Minibinder variants against an SbsA Ig-like domain-containing protein

The target is an SbsA Ig-like domain-containing protein from Cohnella.

Target sequence: MGGWTDWIKETHPQPNATDVPEDTLVSITFHEDINRNTLNARNILVLDGNQRGRLISERFLFRYDSESKTLFIYLKEEEERLGPNNTIEIIVTGRIANFHDKRMEIPFHLRFTTR

Starting binder: DEVYISKGKPEGPPPSDDEYKELVDQFLPAQIIFKPDASIEEKISNIKDYLEYVAGDYEISESTLQKLYKRISEGFKKFGINVSVSKVRSVINQ

Co-folded model of the target and the binder:
Amino acid sequence: MGGWTDWIKETHPQPNATDVPEDTLVSITFHEDINRNTLNARNILVLDGNQRGRLISERFLFRYDSESKTLFIYLKEEEERLGPNNTIEIIVTGRIANFHDKRMEIPFHLRFTTR
Amino acid sequence: DEVYISKGKPEGPPPSDDEYKELVDQFLPAQIIFKPDASIEEKISNIKDYLEYVAGDYEISESTLQKLYKRISEGFKKFGINVSVSKVRSVINQ
Repeated sequence: MGGWTDWIKETHPQPNATDVPEDTLVSITFHEDINRNTLNARNILVLDGNQRGRLISERFLFRYDSESKTLFIYLKEEEERLGPNNTIEIIVTGRIANFHDKRMEIPFHLRFTTR
Repeated sequence: DEVYISKGKPEGPPPSDDEYKELVDQFLPAQIIFKPDASIEEKISNIKDYLEYVAGDYEISESTLQKLYKRISEGFKKFGINVSVSKVRSVINQ
């Protein structure tokens, strides 16, 4: 119960995926419902590899669907792109919690590379 | 029950000192382990940007900043990278 593997069911793109479209929609599905008060902007981070780890979270919208237990992360502007051959890193901090006040504790890192 | 979590900006009161410490602890390793190509100055600048992001519309108090300079320096040291508190402060105040 202490690590992210008990929390993260699946992602799209898959971890370490390559040749990902520059306008991809990112999804992170949890095993159980997450308390949405803990899925705030401070706990969901997007880093731009082409800018050597600069935080670009402000370019994104984050949506959480409790029925599917899925967090969606996508660019705010329809015409924006992540850039070619860019390794994007998404961090969900270990500060997220379920509805039983149990925290993930260990952050989850999702990395993928655009085409 | 779909809910918008954020439009790219933190909301609510600023983090406490303990919360800032935890957020630094979880962000700083990514700058070292997963972004090895950035210079130390760039890594510190990215940490600064993150701190400003999580602070939202609030200024980070001087007493909190002094603690964070030390925490960042300590964080680098855990990875064998010696960065003085004064260097951290210098880069953040650029």

All structures and binding changes here come from computational modelling of the interface, not from measurement.

1. Asn46Tyr replaces a residue in binder helix 2 that hydrogen-bonds to the backbone of target Arg52. Relative to the incumbent (the best design so far, here the starting binder), it weakens the predicted association. Tyrosine rests against Arg52 without the hydrogen bond, which suggests that packing is a poor substitute for that polar contact. Asn46 stays.

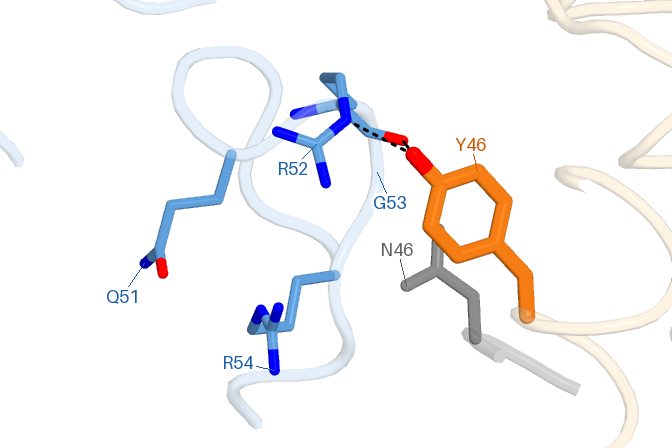
Asn46Tyr beside target Arg52, Gly53 and Arg54, with the old side chain in gray, the new one in orange and target residues in blue. The close-ups each come from a single predicted structure, whose polar contacts are dashed; the text counts only contacts that most of the models share.

2. Glu19Lys + Tyr53Thr alters binder helices 1 and 2. Glu19 forms a salt bridge with target Arg95, while Tyr53 lies against target Ala41, Leu55, Ser57 and Glu58 and hydrogen-bonds to the Ala41 backbone. The modelled complex appears far less stable than the incumbent, and the mutant is dropped. Its binding geometry cannot be predicted reliably. Charge repulsion and the loss of a large ring are both plausible causes.

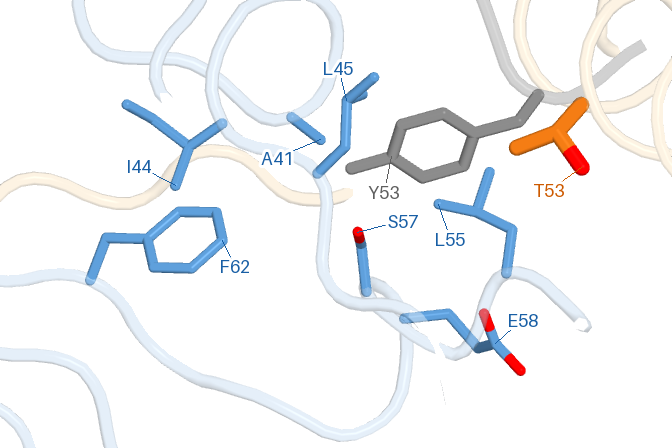
Tyr53Thr with target Ala41, Leu55, Ser57 and Glu58.

3. Phe27Arg changes a helix 1 residue that sits on target Leu45 and Leu47. With it, the binder is predicted to rank far below the incumbent. No dependable placement on the target emerges, but a charged side chain probably suits this hydrophobic patch badly. Phe27 stays.

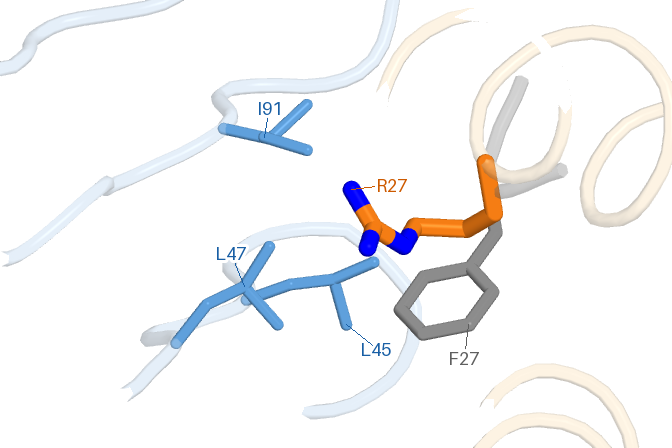
Phe27Arg with target Leu45, Leu47 and Ile91.

4. Glu22Asp shortens a helix 1 side chain that pairs with target Arg95 and Arg103 and lies near the like charge of target Glu105. The substitution seems to diminish predicted affinity and is not kept. Aspartate retains the salt bridges and avoids Glu105, so the contacts do not explain the loss.

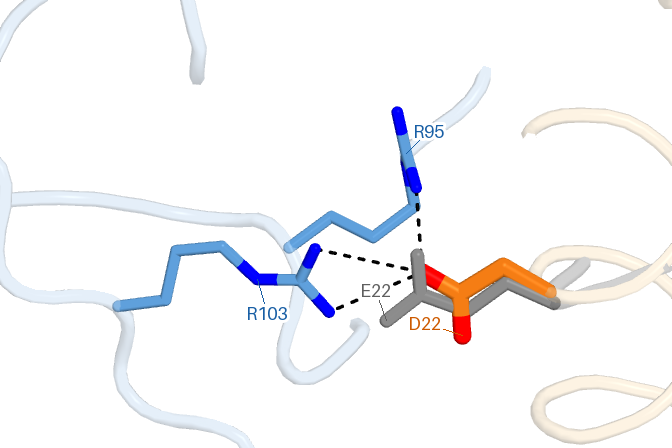
Glu22Asp with target Arg95 and Arg103.

5. Tyr4Arg + Glu42Pro replaces a residue of the binder's strand that leans on target Arg63, and a helix 2 residue salt-bridged to target Arg52. The pair leaves the predicted association about as it was, and the incumbent stays. Binder Arg4 only grazes target Phe62 and Arg63, while Pro42 touches Arg52 without pairing charges. Neither original contact seems essential in this background.

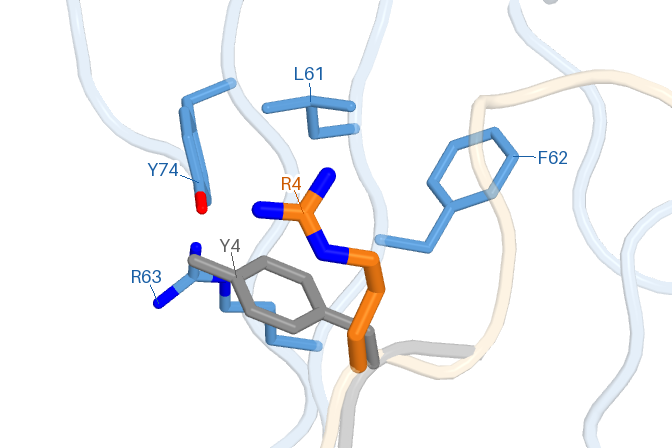
Tyr4Arg with target Leu61, Phe62 and Arg63.

6. Asp1Ala + Val54Ile changes the binder's N-terminus, which brushes target Tyr64, Asp65 and Ser66, and a helix 2 residue that meets target Arg42 through packing and a backbone hydrogen bond. The modelled complex appears more stable than the incumbent, and both substitutions are carried forward. Ala1 touches target Glu67, Ile54 keeps the Arg42 contacts, and binder Asp49 gains a salt bridge with target Arg54. The larger isoleucine may fit better along the aliphatic part of Arg42, though this mutant cannot apportion the credit.

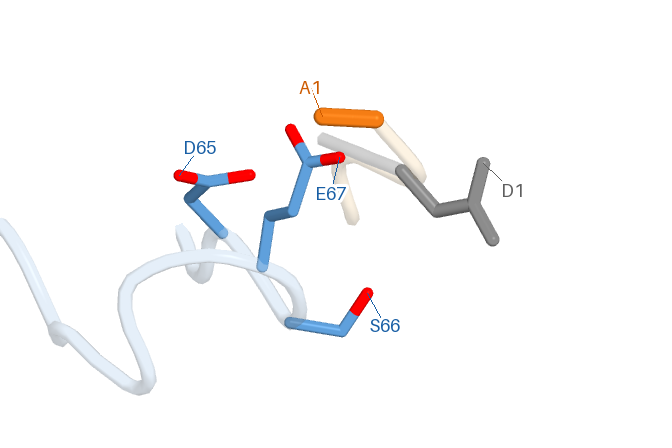
Asp1Ala with target Asp65, Ser66 and Glu67.

7. Pro13Gln alters a binder loop residue whose backbone hydrogen-bonds to target Arg42. The mutant is expected to rank alongside the incumbent and is not adopted. Glutamine makes the same bond, as might be expected of a contact that does not use the side chain.

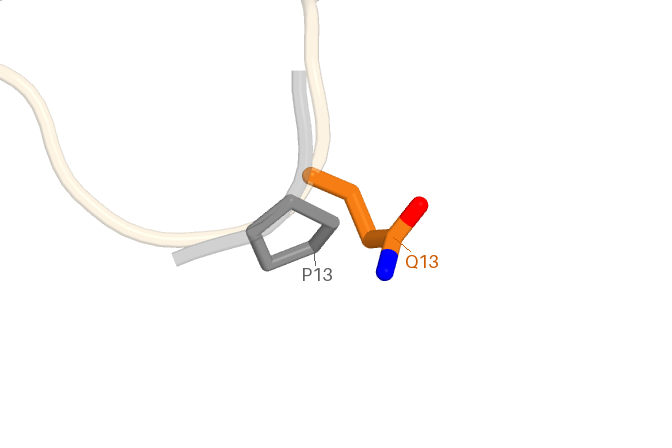
Pro13Gln, with no target residue near enough to be drawn.

8. Lys35Asp + Ser39Met replaces a binder loop residue lying against target Gly49 and Arg52, and a helix 2 residue that hardly reaches Arg52. The pair seems to leave predicted affinity intact, and the incumbent stays. Asp35 forms a salt bridge with Arg52 but leaves Gly49, and Met39 finds no lasting contact. The new charge pair may only offset the lost packing and the cost of shedding water.

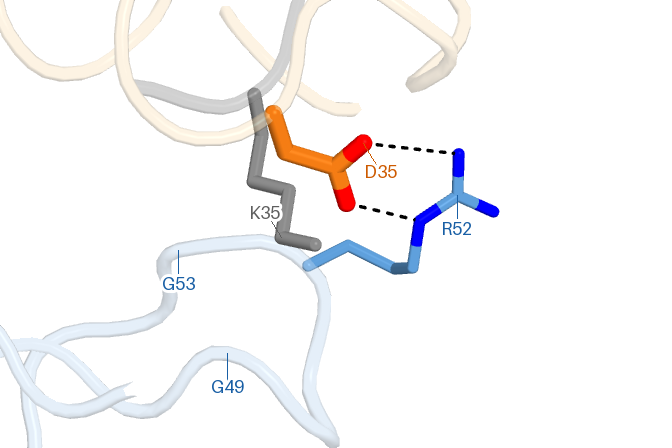
Lys35Asp with target Gly49, Arg52 and Gly53.

9. Val3Ile enlarges a binder strand residue that, in the incumbent, only skims target Arg63, Tyr64 and Asp65. It makes no appreciable difference to the computed association and is not kept. Isoleucine is just as loosely engaged, near target Arg36, Arg63 and Tyr64, so its extra carbon apparently finds little to fill.

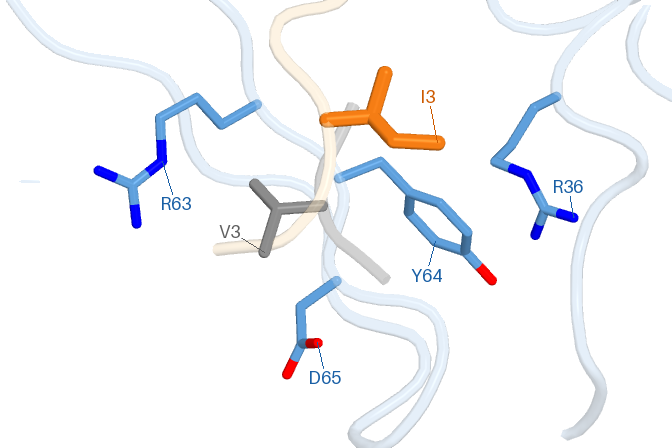
Val3Ile with target Arg36, Arg63, Tyr64 and Asp65.

10. Lys35Phe changes the loop lysine that rests on target Gly49 and Arg52. Carrying it, the modelled complex appears more stable, and the mutant becomes the incumbent. The ring keeps those neighbours and adds target Leu47, Gly53 and Glu89. Since lysine and aspartate fare similarly here, the site probably rewards broad nonpolar contact more than either charge.

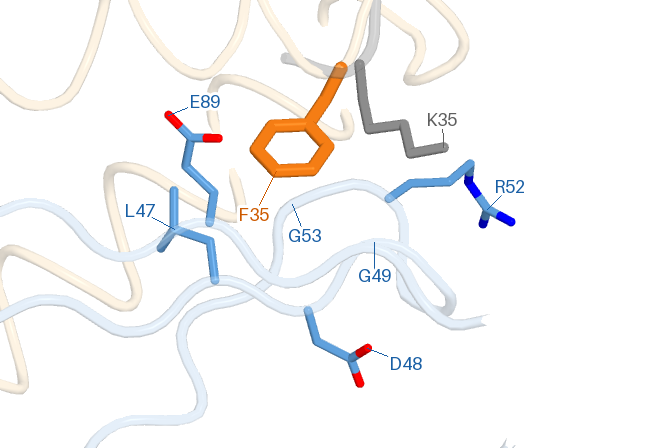
Lys35Phe with target Leu47, Gly49, Arg52, Gly53 and Glu89.

11. Glu42Gln + Ile54Met alters helix 2, where Glu42 packs and pairs with target Arg52 and Ile54 lies against target Arg42. The mutant is predicted to rank far below the incumbent and is dropped. Gln42 nearly loses touch with the target, Met54 keeps the Arg42 contacts, and binder Leu23 comes away from target Thr93 and Arg95. Losing the salt bridge was tolerated in mutant 5, so methionine may be disturbing nearby packing, but neither substitution is tested alone.

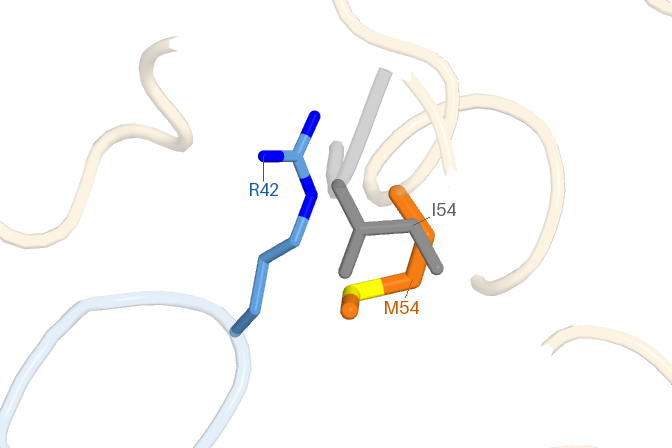
Ile54Met with target Arg42.

12. Ala1Asp restores the binder's original first residue, where alanine now makes only glancing contact with target Asp65. Predicted affinity seems unchanged, and Ala1 stays. Aspartate is equally marginal beside target Tyr64, Asp65 and Ser66. This points to Val54Ile as the likelier source of the gain in mutant 6.

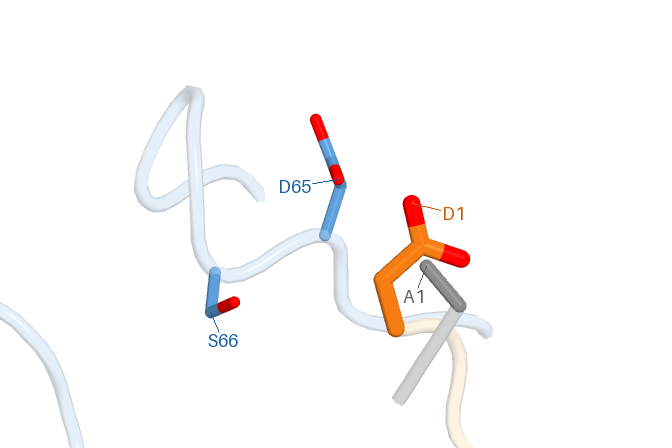
Ala1Asp with target Asp65 and Ser66.

13. Gly12Glu + Ala38Val changes binder loop residues that scarcely reach target Arg42 and Arg52, respectively. Relative to the incumbent, the predicted association is about the same, and neither is kept. Glu12 has no steady partner, while Val38 packs against Arg52. Elsewhere, binder Lys7 and Glu19 gain salt bridges with target Glu58 and Arg42, while binder Pro10 and Pro13 lose contacts with Arg42. These gains and losses may cancel.

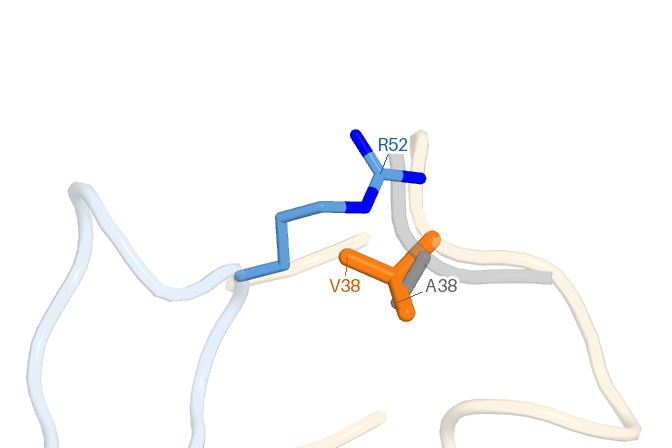
Ala38Val with target Arg52.

14. Pro15Leu replaces a binder loop residue that leans on target Arg42. The modelled complex appears as stable as the incumbent, so Pro15 stays. Leucine packs against the same arginine, suggesting that either nonpolar side chain serves.

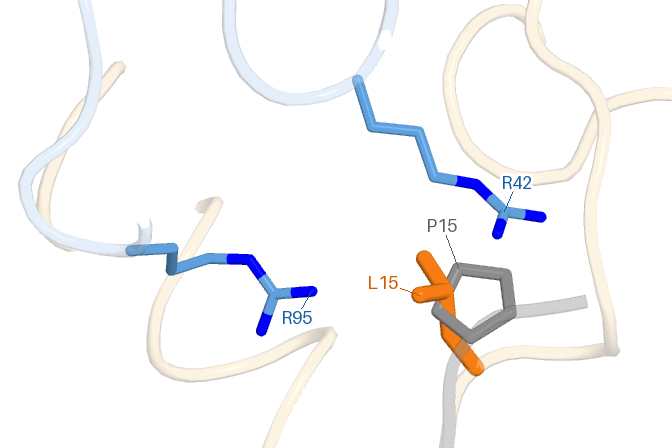
Pro15Leu with target Arg42 and Arg95.

15. Tyr50Leu changes a helix 2 residue that covers target Leu45 and hydrogen-bonds to the backbone of target Arg42. With it, the binder is predicted to rank above the incumbent, and the substitution is carried forward. Leucine gives up the hydrogen bond but stays on Leu45, which binder Tyr53 now reaches too. The smaller side chain may let the helix settle more snugly on the hydrophobic patch.

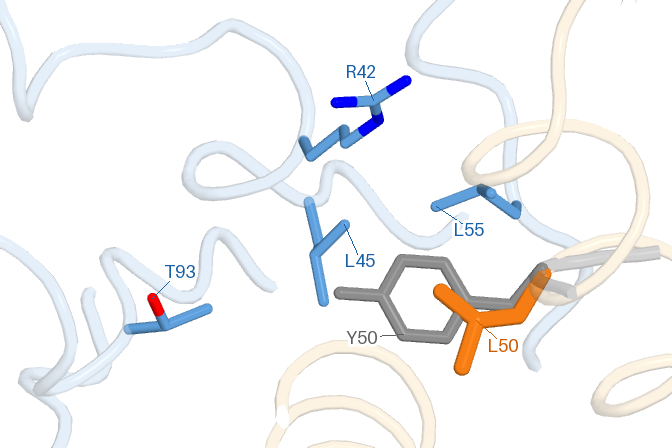
Tyr50Leu with target Arg42, Leu45, Leu55 and Thr93.

16. Asn46Gln + Ile54Glu alters helix 2, where Asn46 hydrogen-bonds to the backbone of target Arg52 and Gly53, and Ile54 holds target Arg42 by packing and a backbone hydrogen bond. The pair seems to diminish predicted affinity and is not kept. Gln46 keeps the Arg52 bond and touches target Arg54, but loses Gly53. Glu54 trades the isoleucine's contacts for salt bridges with target Arg42 and Arg95, and binder Pro13 and Pro15 lose their hold on Arg42. The new charge pairs apparently do not repay these losses, though either substitution could be responsible.

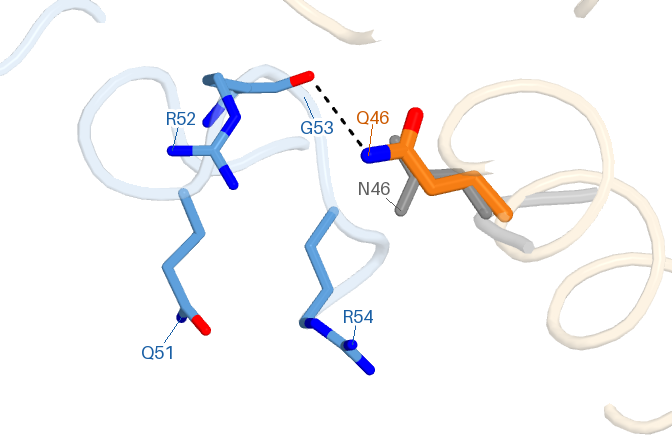
Asn46Gln with target Arg52, Gly53 and Arg54.

The best design of the series is mutant 15, which carries Asp1Ala + Lys35Phe + Tyr50Leu + Val54Ile and is predicted to bind far better than the start.

Final binder: AEVYISKGKPEGPPPSDDEYKELVDQFLPAQIIFFPDASIEEKISNIKDLLEYIAGDYEISESTLQKLYKRISEGFKKFGINVSVSKVRSVINQ

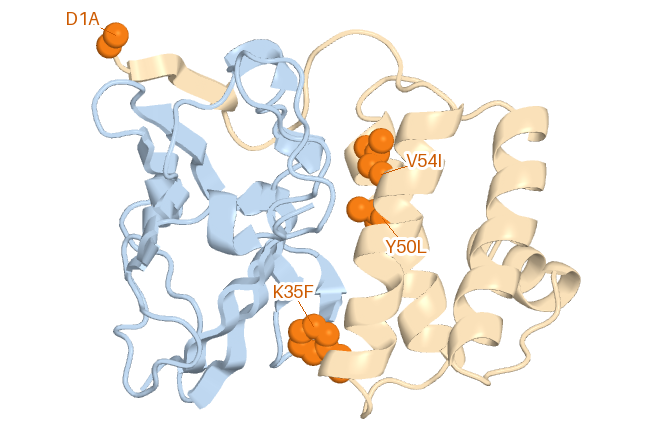
The whole final complex, with the target in pale blue, the binder in pale orange and the side chains that differ from the start as orange spheres.

The predictions favor a binder that covers the target's Leu45 and Leu47 patch with hydrophobic side chains: phenylalanine at binder positions 27 and 35, leucine at 50 and probably tyrosine at 53. Isoleucine appears to be the best of the residues tried at binder position 54, against target Arg42, although every change there came with a second substitution.

Around that core, they favor binder Asn46 for bonding to the backbone of target Arg52 and Gly53, and glutamate over aspartate at binder position 22, facing target Arg95 and Arg103. Binder Glu19 is probably worth keeping on the same arginine-rich surface. The binder's strand pairs with the backbone of target Phe62 and Tyr64, and binder positions 1, 3, 4, 12, 13, 15, 38 and 39 tolerate the substitutions tried.

The predictions disfavor arginine at binder position 27, tyrosine at 46, and the combinations Glu19Lys + Tyr53Thr, Glu42Gln + Ile54Met and Asn46Gln + Ile54Glu. Despite the target's many arginines, no mutant that adds an acidic residue improves predicted binding, whereas every improved mutant introduces a nonpolar side chain.